Target, a bacterial tRNA-specific adenosine deaminase: MLENKDHQYMQEALKEAKKAAALGEVPIGAVIVYKDEIIARAHNLRETTQNALTHAESMAIQEACKKVGSWRLEETTLYVTLEPCPMCAGAILQSRIPRVVYGARDIKAGCVDSLYRLLNDARFNHECTVTEGVMAEECGQILTDFFKALRERKKAEKLARKQQSEK

Starting design, an 85-residue minibinder: RRLSLREVREYFRDPERREQGIEELEPLDNDFQMMQMHAGPEKYEKFAELIELIFDALFDLDQGEAAAGLAVMDQAIAAYERYLQ

Co-folded model of the target and the binder:
């Protein structure tokens, strides 16, 4: 069943998201699958590279294109932990990826099911099959854990300053 | 469904529900953090203010200063409602 494989491939995207977290990046990960084989893996690197284009999806697409030797990623599925933004939805359309699976919704910036439905607009030259919510809880929790860790470090720093000033 | 900041504040008013309020705040805080990180210069400072107020409210609550924390939460609500206008 596609659902069982979808869970396994989303777990691989989550491993990529954890790599981003370890670098201090917002933990978003992606993999691209062709004929039951992962041909590309990537994670968010926007802060590391200081490049607005280095999203998990866009980098995975570039790697997959290099691997297959074509700008057309037909017969592929893209797995991403967070709903694609408008840039990455456009990249998905341009690369002709037929199927997209995402984990958590991005209510404020997502352009697959939230702000816009860019992958299912018949006016474009290409449409995708979209599966949402695969491991949604886990994909959302990694974001929560990341921001919680930032808050805990900030809290520890504030407590240390308070204790130092009381000496 | 995400609660509003006003709904979360009501959880904070009740000591027995305060921890649940913190749990309900997490997805909202995630949204605000993501919005700040993606924001252009005009919106960046507004979300920075909101995020700091939420942090300060939680810090006061954690330190047992509930009245202070609730007052800061009211400031966070006002800041976000100004943004929505």
């Amino acid at each position: 069943m596609l659902e069982n494989k979808d869970h396994q491939y989303m777990q691989e995207a989550l491993k990529e998201a954890k790599k981003a977290a370890a670098l201090g990046e917002v933990p978003i990960g992606a993999v691209i699958v062709y004929k039951d084989e992962i041909i590309a893996r990537a994670h968010n690197l926007r802060e590391t590279t200081q490049n607005a284009l280095t999203h998990a999806e866009s980098m995975a697409i570039q790697e997959a294109c290099k691997k297959v030797g074509s700008w057309r990623l037909e017969e592929t599925t893209l797995y991403v932990t967070l709903e694609p933004c408008p840039m990455c939805a456009g990249a998905i359309l341009q690369s002709r990826i037929p199927r997209v699976v995402y984990g958590a919704r991005d209510i404020k910036a997502g352009c697959v099911d939230s702000l816009y439905r860019l992958l299912n607009d018949a006016r474009f030259n290409h449409e995708c099959t979209v599966t949402e919510g695969v491991m949604a809880e886990e994909c959302g929790q990694i974001l929560t854990d990341f921001f919680k860790a930032l808050r805990e470090r900030k809290k520890a720093e504030k407590l240390a300053r308070k204790q130092q000033s009381e000496k | 469904r995400r609660l509003s900041l006003r709904e979360v504040r009501e959880y904070f008013r009740d000591p027995e529900r305060r921890e649940q309020g913190i749990e309900e705040l997490e997805p909202l805080d995630n949204d605000f953090q993501m919005m700040q990180m993606h924001a252009g210069p005009e919106k960046y400072e507004k979300f920075a203010e909101l995020i700091e107020l939420i942090f300060d409210a939680l810090f006061d609550l954690d330190q047992g200063e509930a009245a202070a924390g609730l007052a800061v939460m009211d400031q966070a609500i006002a800041a976000y409602e100004r943004y929505l206008q």

The site combines a target helix bearing T144, F147 and the basic R151, K154, K155 and K158 with a neighbouring region around V26, R46 and K108. The binder meets it mainly through helices 2 and 3. All structures and outcomes here are computed predictions, not experimental findings. Each variant introduces substitutions into the binder and is compared with the parent sequence, the best design up to that point.

Q: What does N30D+M37Y+D62S do?

A: The modelled interface improves, and this becomes the parent sequence. On helix 2, D30 trades a hydrogen bond to target T144 for a salt bridge with R151. Where M37 touched target V26 and F147, the larger Y37 reaches V26, I28, N44 and R46, hydrogen-bonding to the last two. These gains plausibly outweigh helix 3's lost salt bridge from D62 to target K155.

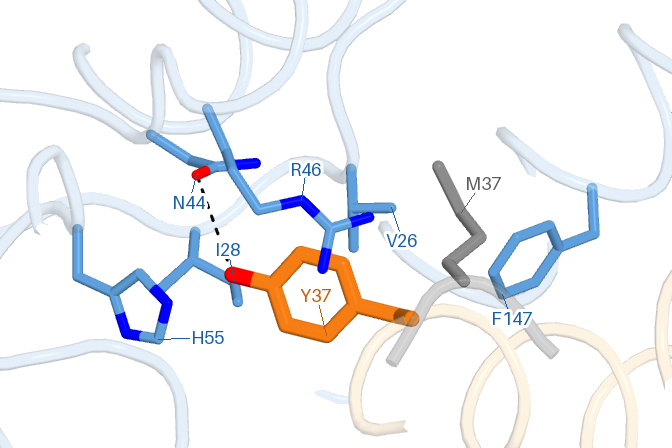
M37Y, with the old side chain gray, the new one orange, and target V26, I28, N44, R46, H55 and F147 blue. Only one of the repeated predictions is pictured each time, with dashes for its possible hydrogen bonds; a bond that most other predictions lack is treated as absent in the text.

Q: How does M34I+H38Q, on helix 2, fare?

A: Predicted binding is weaker. I34 keeps target F147 but loses V26, perhaps because branched isoleucine lacks methionine's reach. Q38 preserves histidine's hydrogen bond to target D106 while touching C85 instead of A109. Either substitution could be responsible.

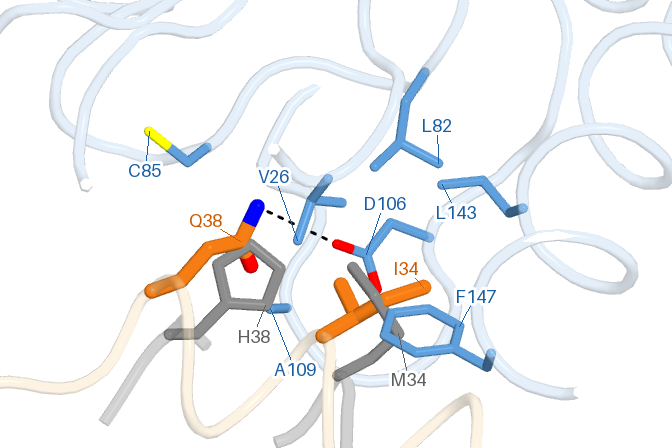
H38Q and M34I among target V26, C85, D106, A109 and F147.

Q: What follows from D30Q+Q33Y+M35E, all on helix 2?

A: The modelled interface deteriorates sharply, and the binder cannot be placed reliably. In the parent sequence, D30 and Q33 lie against target F147, and M35 against K108. Removing the charge that pairs D30 with target R151 is one possible cause.

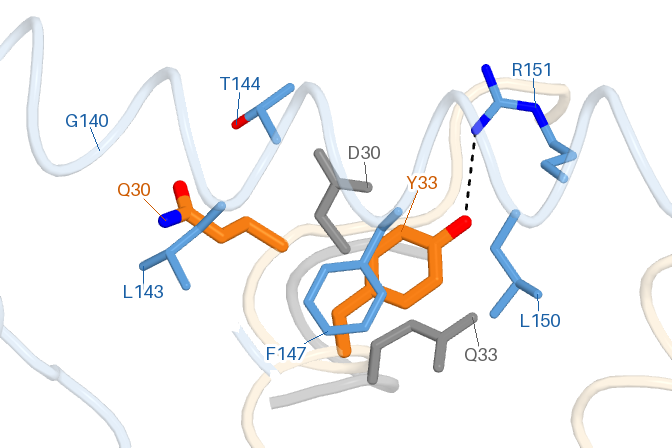
D30Q and Q33Y near target F147, L150 and R151.

Q: What is the effect of E26M+H38Y+D56S?

A: It is predicted to be damaging. On helix 2, M26 still touches target R151, and Y38 retains the contacts with D106 and A109. The clearest loss is on helix 3, where short, neutral S56 cannot replace the salt bridge to target K158, which may explain the result.

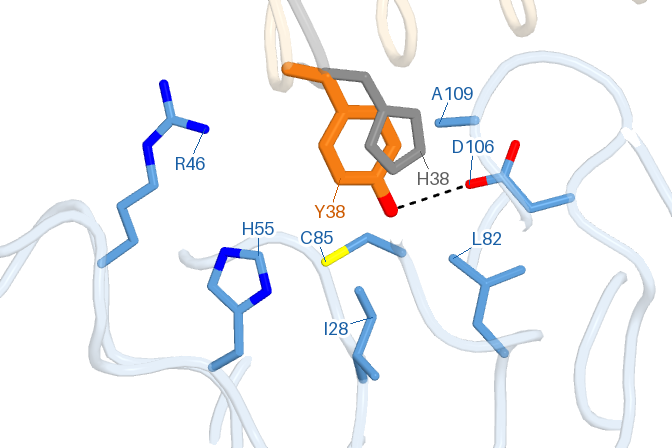
H38Y beside target D106 and A109.

Q: How does F55M+F59Y+S62E, on helix 3, compare?

A: Predicted binding is essentially unchanged, so the parent sequence stays. M55 touches target R151 and K154, where F55 touched K154, K155 and K158. Y59 keeps target K158 and L159 but loses K155, which now forms a salt bridge with binder E62. Gains and losses may cancel.

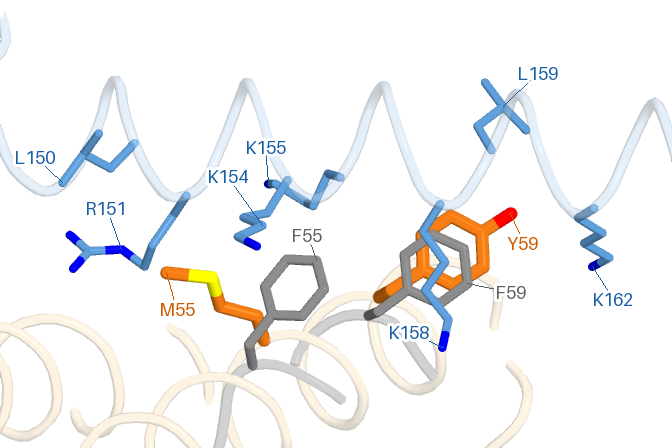
F59Y and F55M along target R151, K154, K155, K158 and L159.

Q: What happens with Q33H+A57V?

A: The pair is predicted to be advantageous and is carried forward. H33, on helix 2, rests against target F147 as glutamine did, and a ring may suit that aromatic neighbour. Position 57, on helix 3, has no lasting target contact either way. Binder Y37 also gains a hydrogen bond to target H55, but neither substitution can be credited alone.

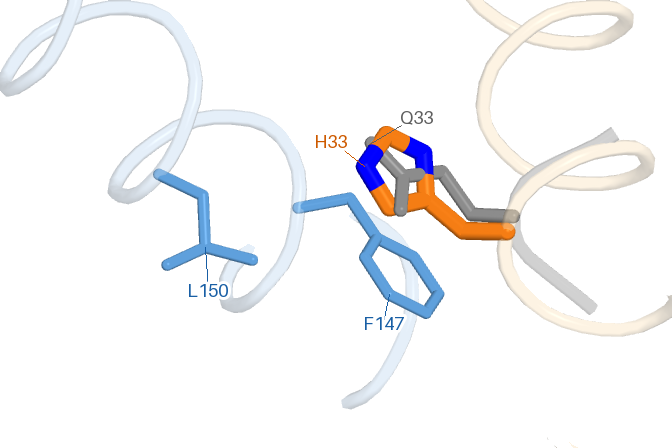
Q33H next to target F147 and L150.

Q: What does P27A+F55S do?

A: Predicted binding is stronger, giving a new parent sequence. Position 27 makes no regular contact with the target, but replacing proline could steady helix 2. On helix 3, S55 gives up most of phenylalanine's contact with the target lysines.

Elsewhere, binder E26 gains a backbone hydrogen bond to target R151, binder D29 packs against that arginine, and binder Y44 hydrogen-bonds to target E47. Binder E52 and F59 lose target K154 and K155, respectively. The binder may be settling into a different fit.

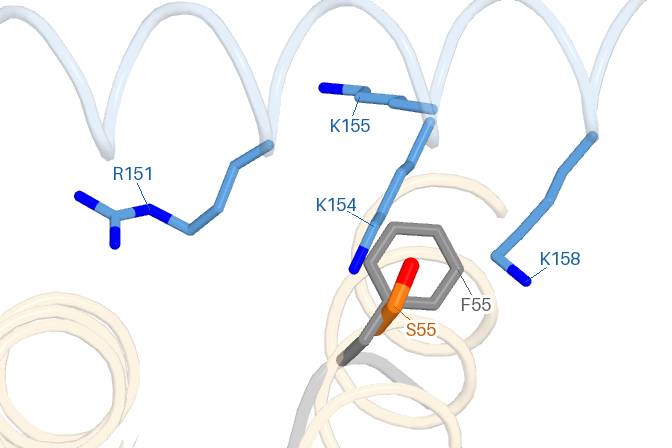
F55S facing target R151, K154, K155 and K158.

Q: How does L25F+A79L fare?

A: The modelled interface is about the same, and the variant is not kept. These positions, on helices 2 and 4, have no persistent target contact before or after, so the added hydrophobic bulk seems to offer the target nothing.

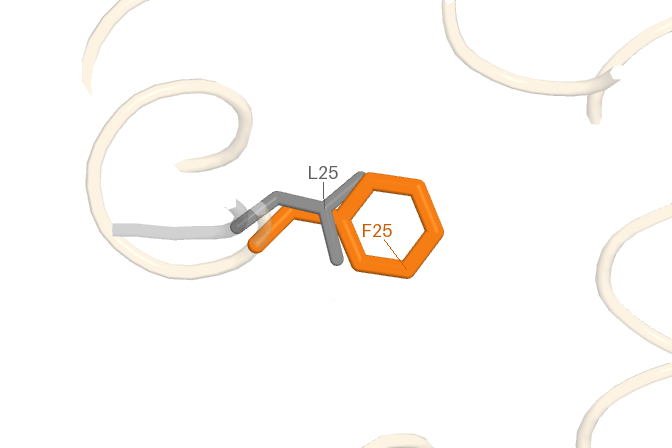
L25F, with no target residue near enough to draw.

Q: What comes of R1D+L3K+M35E?

A: The combination is predicted to be severely damaging, leaving no dependable model of the complex. Binder loop residues R1 and L3 had no stable target contact, while M35, on helix 2, touched target K108. Those contacts do not explain so large an effect.

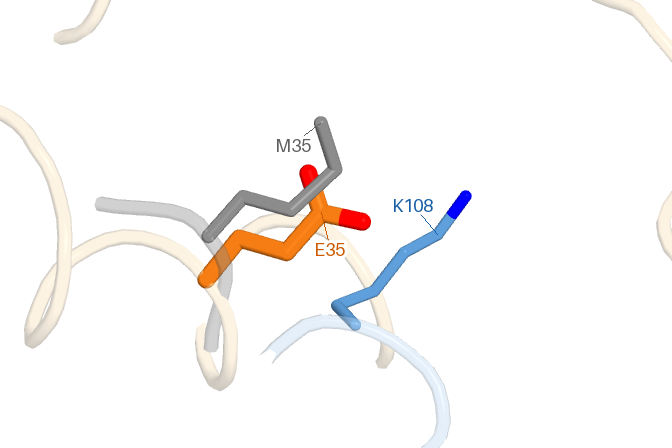
M35E by target K108, with the variant overlaid on the parent sequence's pose.

Q: What about L3K+F12L?

A: It is predicted to be tolerated, without gain, and the parent sequence stands. Neither loop position 3 nor position 12 on helix 1 engages the target, before or after. L3K alone is therefore an unlikely explanation for the previous result.

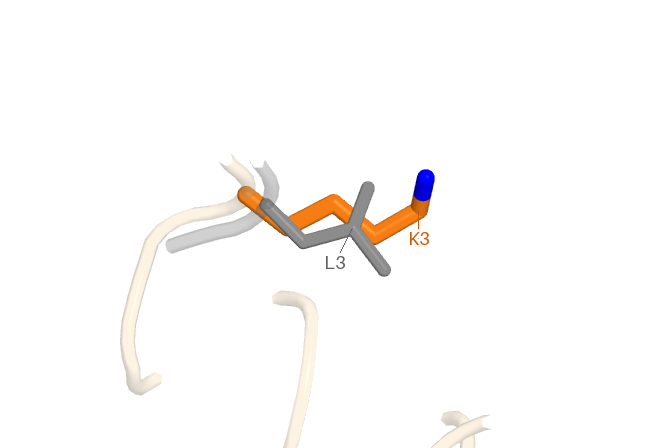
L3K, with no target residue in drawing range.

Q: How does E26Q+D30A+F59K compare?

A: Predicted binding is far weaker, with no trustworthy placement of the binder. Helix 2 loses two acidic residues beside target R151. On helix 3, a positive charge replaces the ring that lay against target K158, L159 and K162. Both changes plausibly fit this basic surface poorly.

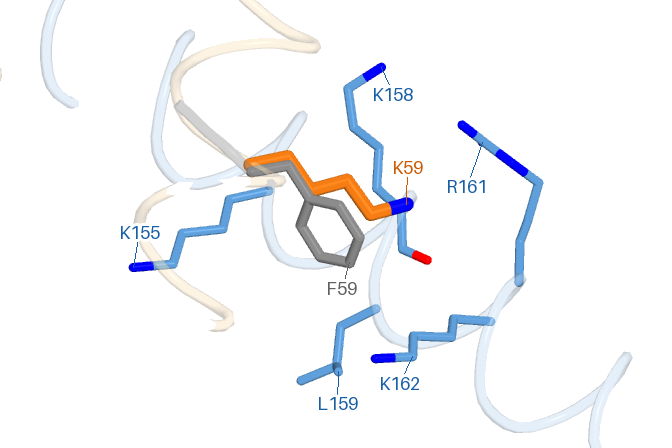
F59K near target K158, L159 and K162, with the variant superposed on the parent sequence's pose.

Q: What is the effect of L3K+M35E?

A: The modelled interface holds level, and the parent sequence is retained. K3 stays clear of the target, and E35, on helix 2, touches target K108 as methionine did, without a salt bridge. The damage from R1D+L3K+M35E thus appears to depend on R1D, at least in that combination.

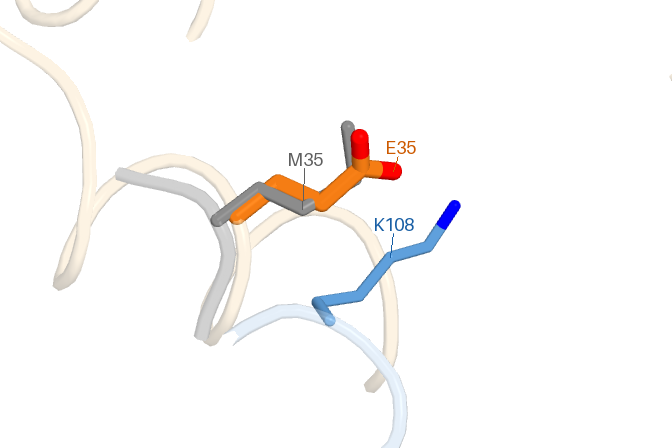
M35E alongside target K108.

Q: What happens with D30N+Q36N+Y37M, on helix 2?

A: The modelled interface deteriorates greatly. N30 offers target R151 a hydrogen bond in place of a salt bridge, M37 loses target N44 and H55, and position 36 still only grazes R46. Binder M34 shifts from target V26 toward L82 and L143, and hydrogen bonds to target D106 and E47 disappear. This suggests that the charge of D30, the hydroxyl-bearing ring of Y37, or both help seat the helix.

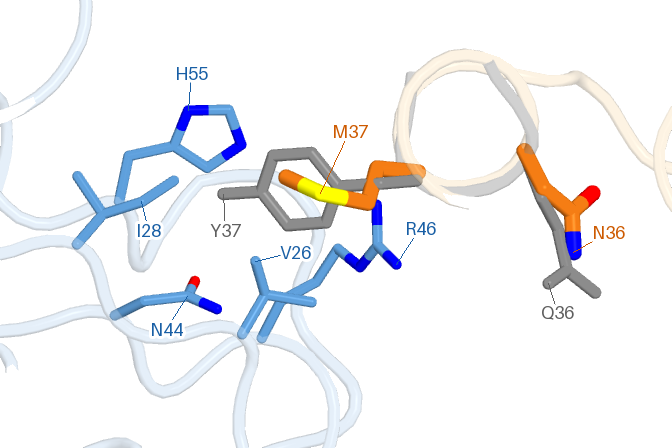
Y37M and Q36N among target V26, I28, N44, R46 and H55.

Q: What does D30E+H33F+F59I do?

A: Predicted binding becomes much weaker, and the binder's position is uncertain. Previously, D30 and H33 on helix 2 met target F147, while F59 on helix 3 covered K158, L159 and K162. Glutamate keeps the charge but may be too long to pair well with target R151, and isoleucine lacks a flat aromatic face. The three effects cannot be separated.

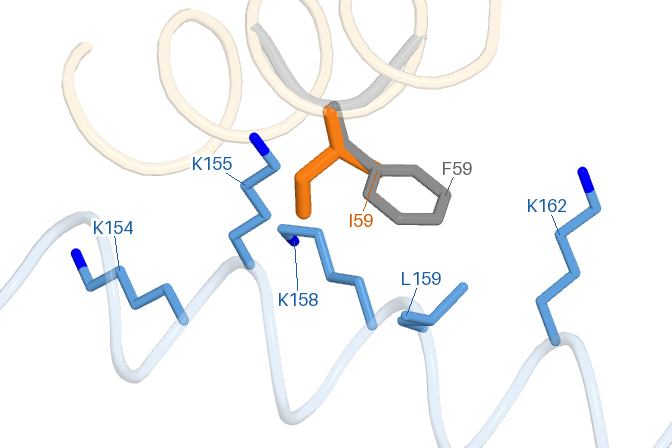
F59I near target K158, L159 and K162, with the variant placed in the parent sequence's pose.

Q: How does E26D+D29S, on helix 2, fare?

A: It is predicted to be highly damaging. S29 loses the packing and salt bridge with target R151, although D26 forms a new bridge to it. Binder M34 and Y44 lose target V26 and E47, while binder E52 regains target K154. The placement of acids around the arginine seems to matter as well as their charge.

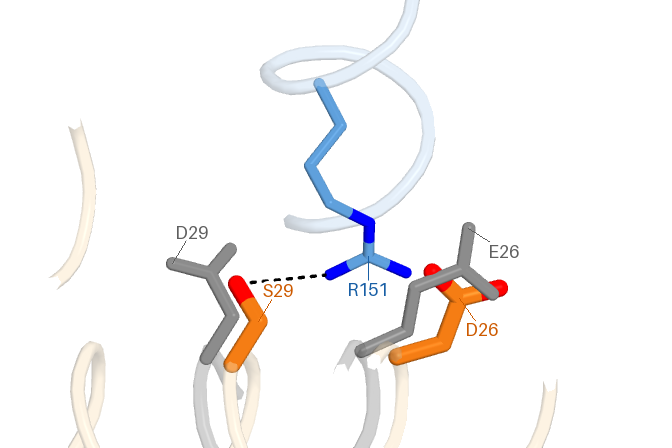
E26D and D29S around target R151.

Q: What follows from M34R+I51L?

A: The modelled interface deteriorates severely. On helix 2, M34 nestled against target V26 and F147, whereas R34 merely brushes F147 and several nearby residues. Position 51, on helix 3, loses only a glancing contact with target K154. A charge in a hydrophobic spot is the likelier cause.

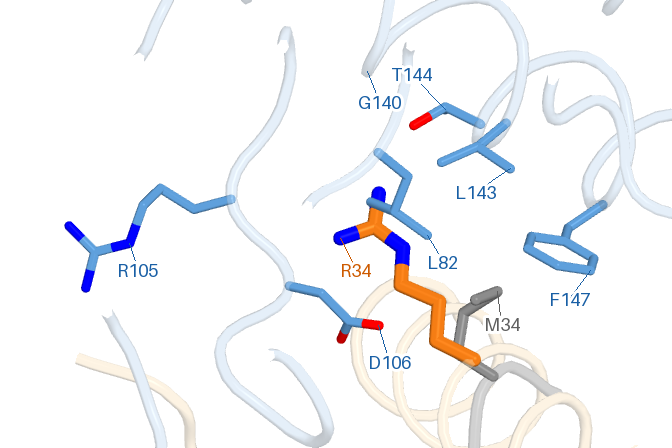
M34R amid target R105, D106, L143 and F147.

Q: What comes of R1D+S4T+H33R?

A: Predicted binding barely changes, and the variant is not adopted. Loop positions 1 and 4 remain out of contact. On helix 2, R33 keeps target F147 and adds L150, a gain possibly offset by repulsion from R151. Binder E52 and S55 gain polar contacts with target K154 and K158. R1D is tolerated here, so its earlier effect appears to depend on context.

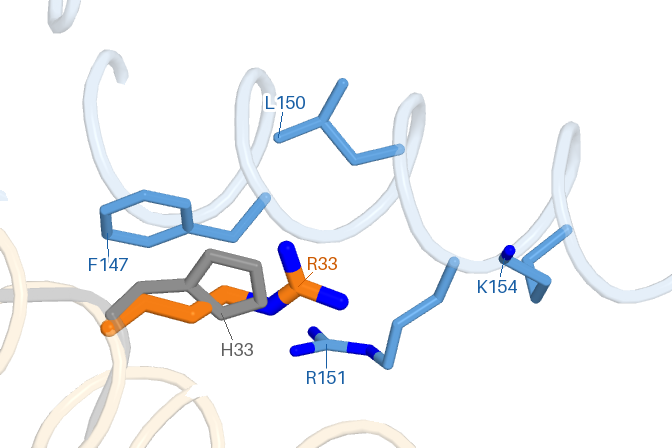
H33R beside target F147, L150, R151 and K154.

The best design overall carries P27A+N30D+Q33H+M37Y+F55S+A57V+D62S, with a confidently modelled interface and much stronger predicted binding than the start: RRLSLREVREYFRDPERREQGIEELEALDDDFHMMQYHAGPEKYEKFAELIELISDVLFDLSQGEAAAGLAVMDQAIAAYERYLQ

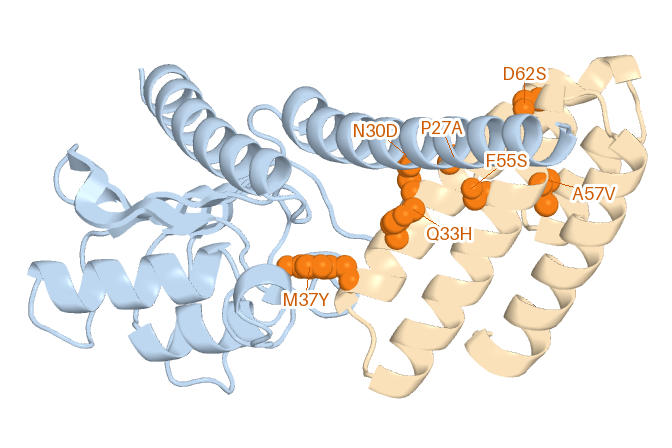
The final complex, with the target pale blue, the binder pale orange, and side chains that differ from the start as orange spheres.

The predictions favor a binder whose helix 2 surrounds target R151 with acidic E26, D29 and D30. Every variant replacing D30 fares far worse, though always alongside other substitutions. They also favor a flexible hydrophobic residue at 34, reaching target V26 and F147, and tyrosine at 37, combining packing with a hydrogen bond to target N44. Binder H33 adds contact with target F147, where arginine is also tolerated, and binder H38 hydrogen-bonds to target D106.

On helix 3, the favored arrangement has acidic E52 and D56 at target K158, an aromatic ring at 59 against target K158 and L159, and hydrogen bonds from binder Y44 and Q63 to target E47 and K162. Position 55 needs no bulk, and position 62 needs no charge. The predictions argue against removing or rearranging the acids that face target R151, neutralizing binder D56, giving up binder Y37, or placing positive charge at binder positions 34 or 59.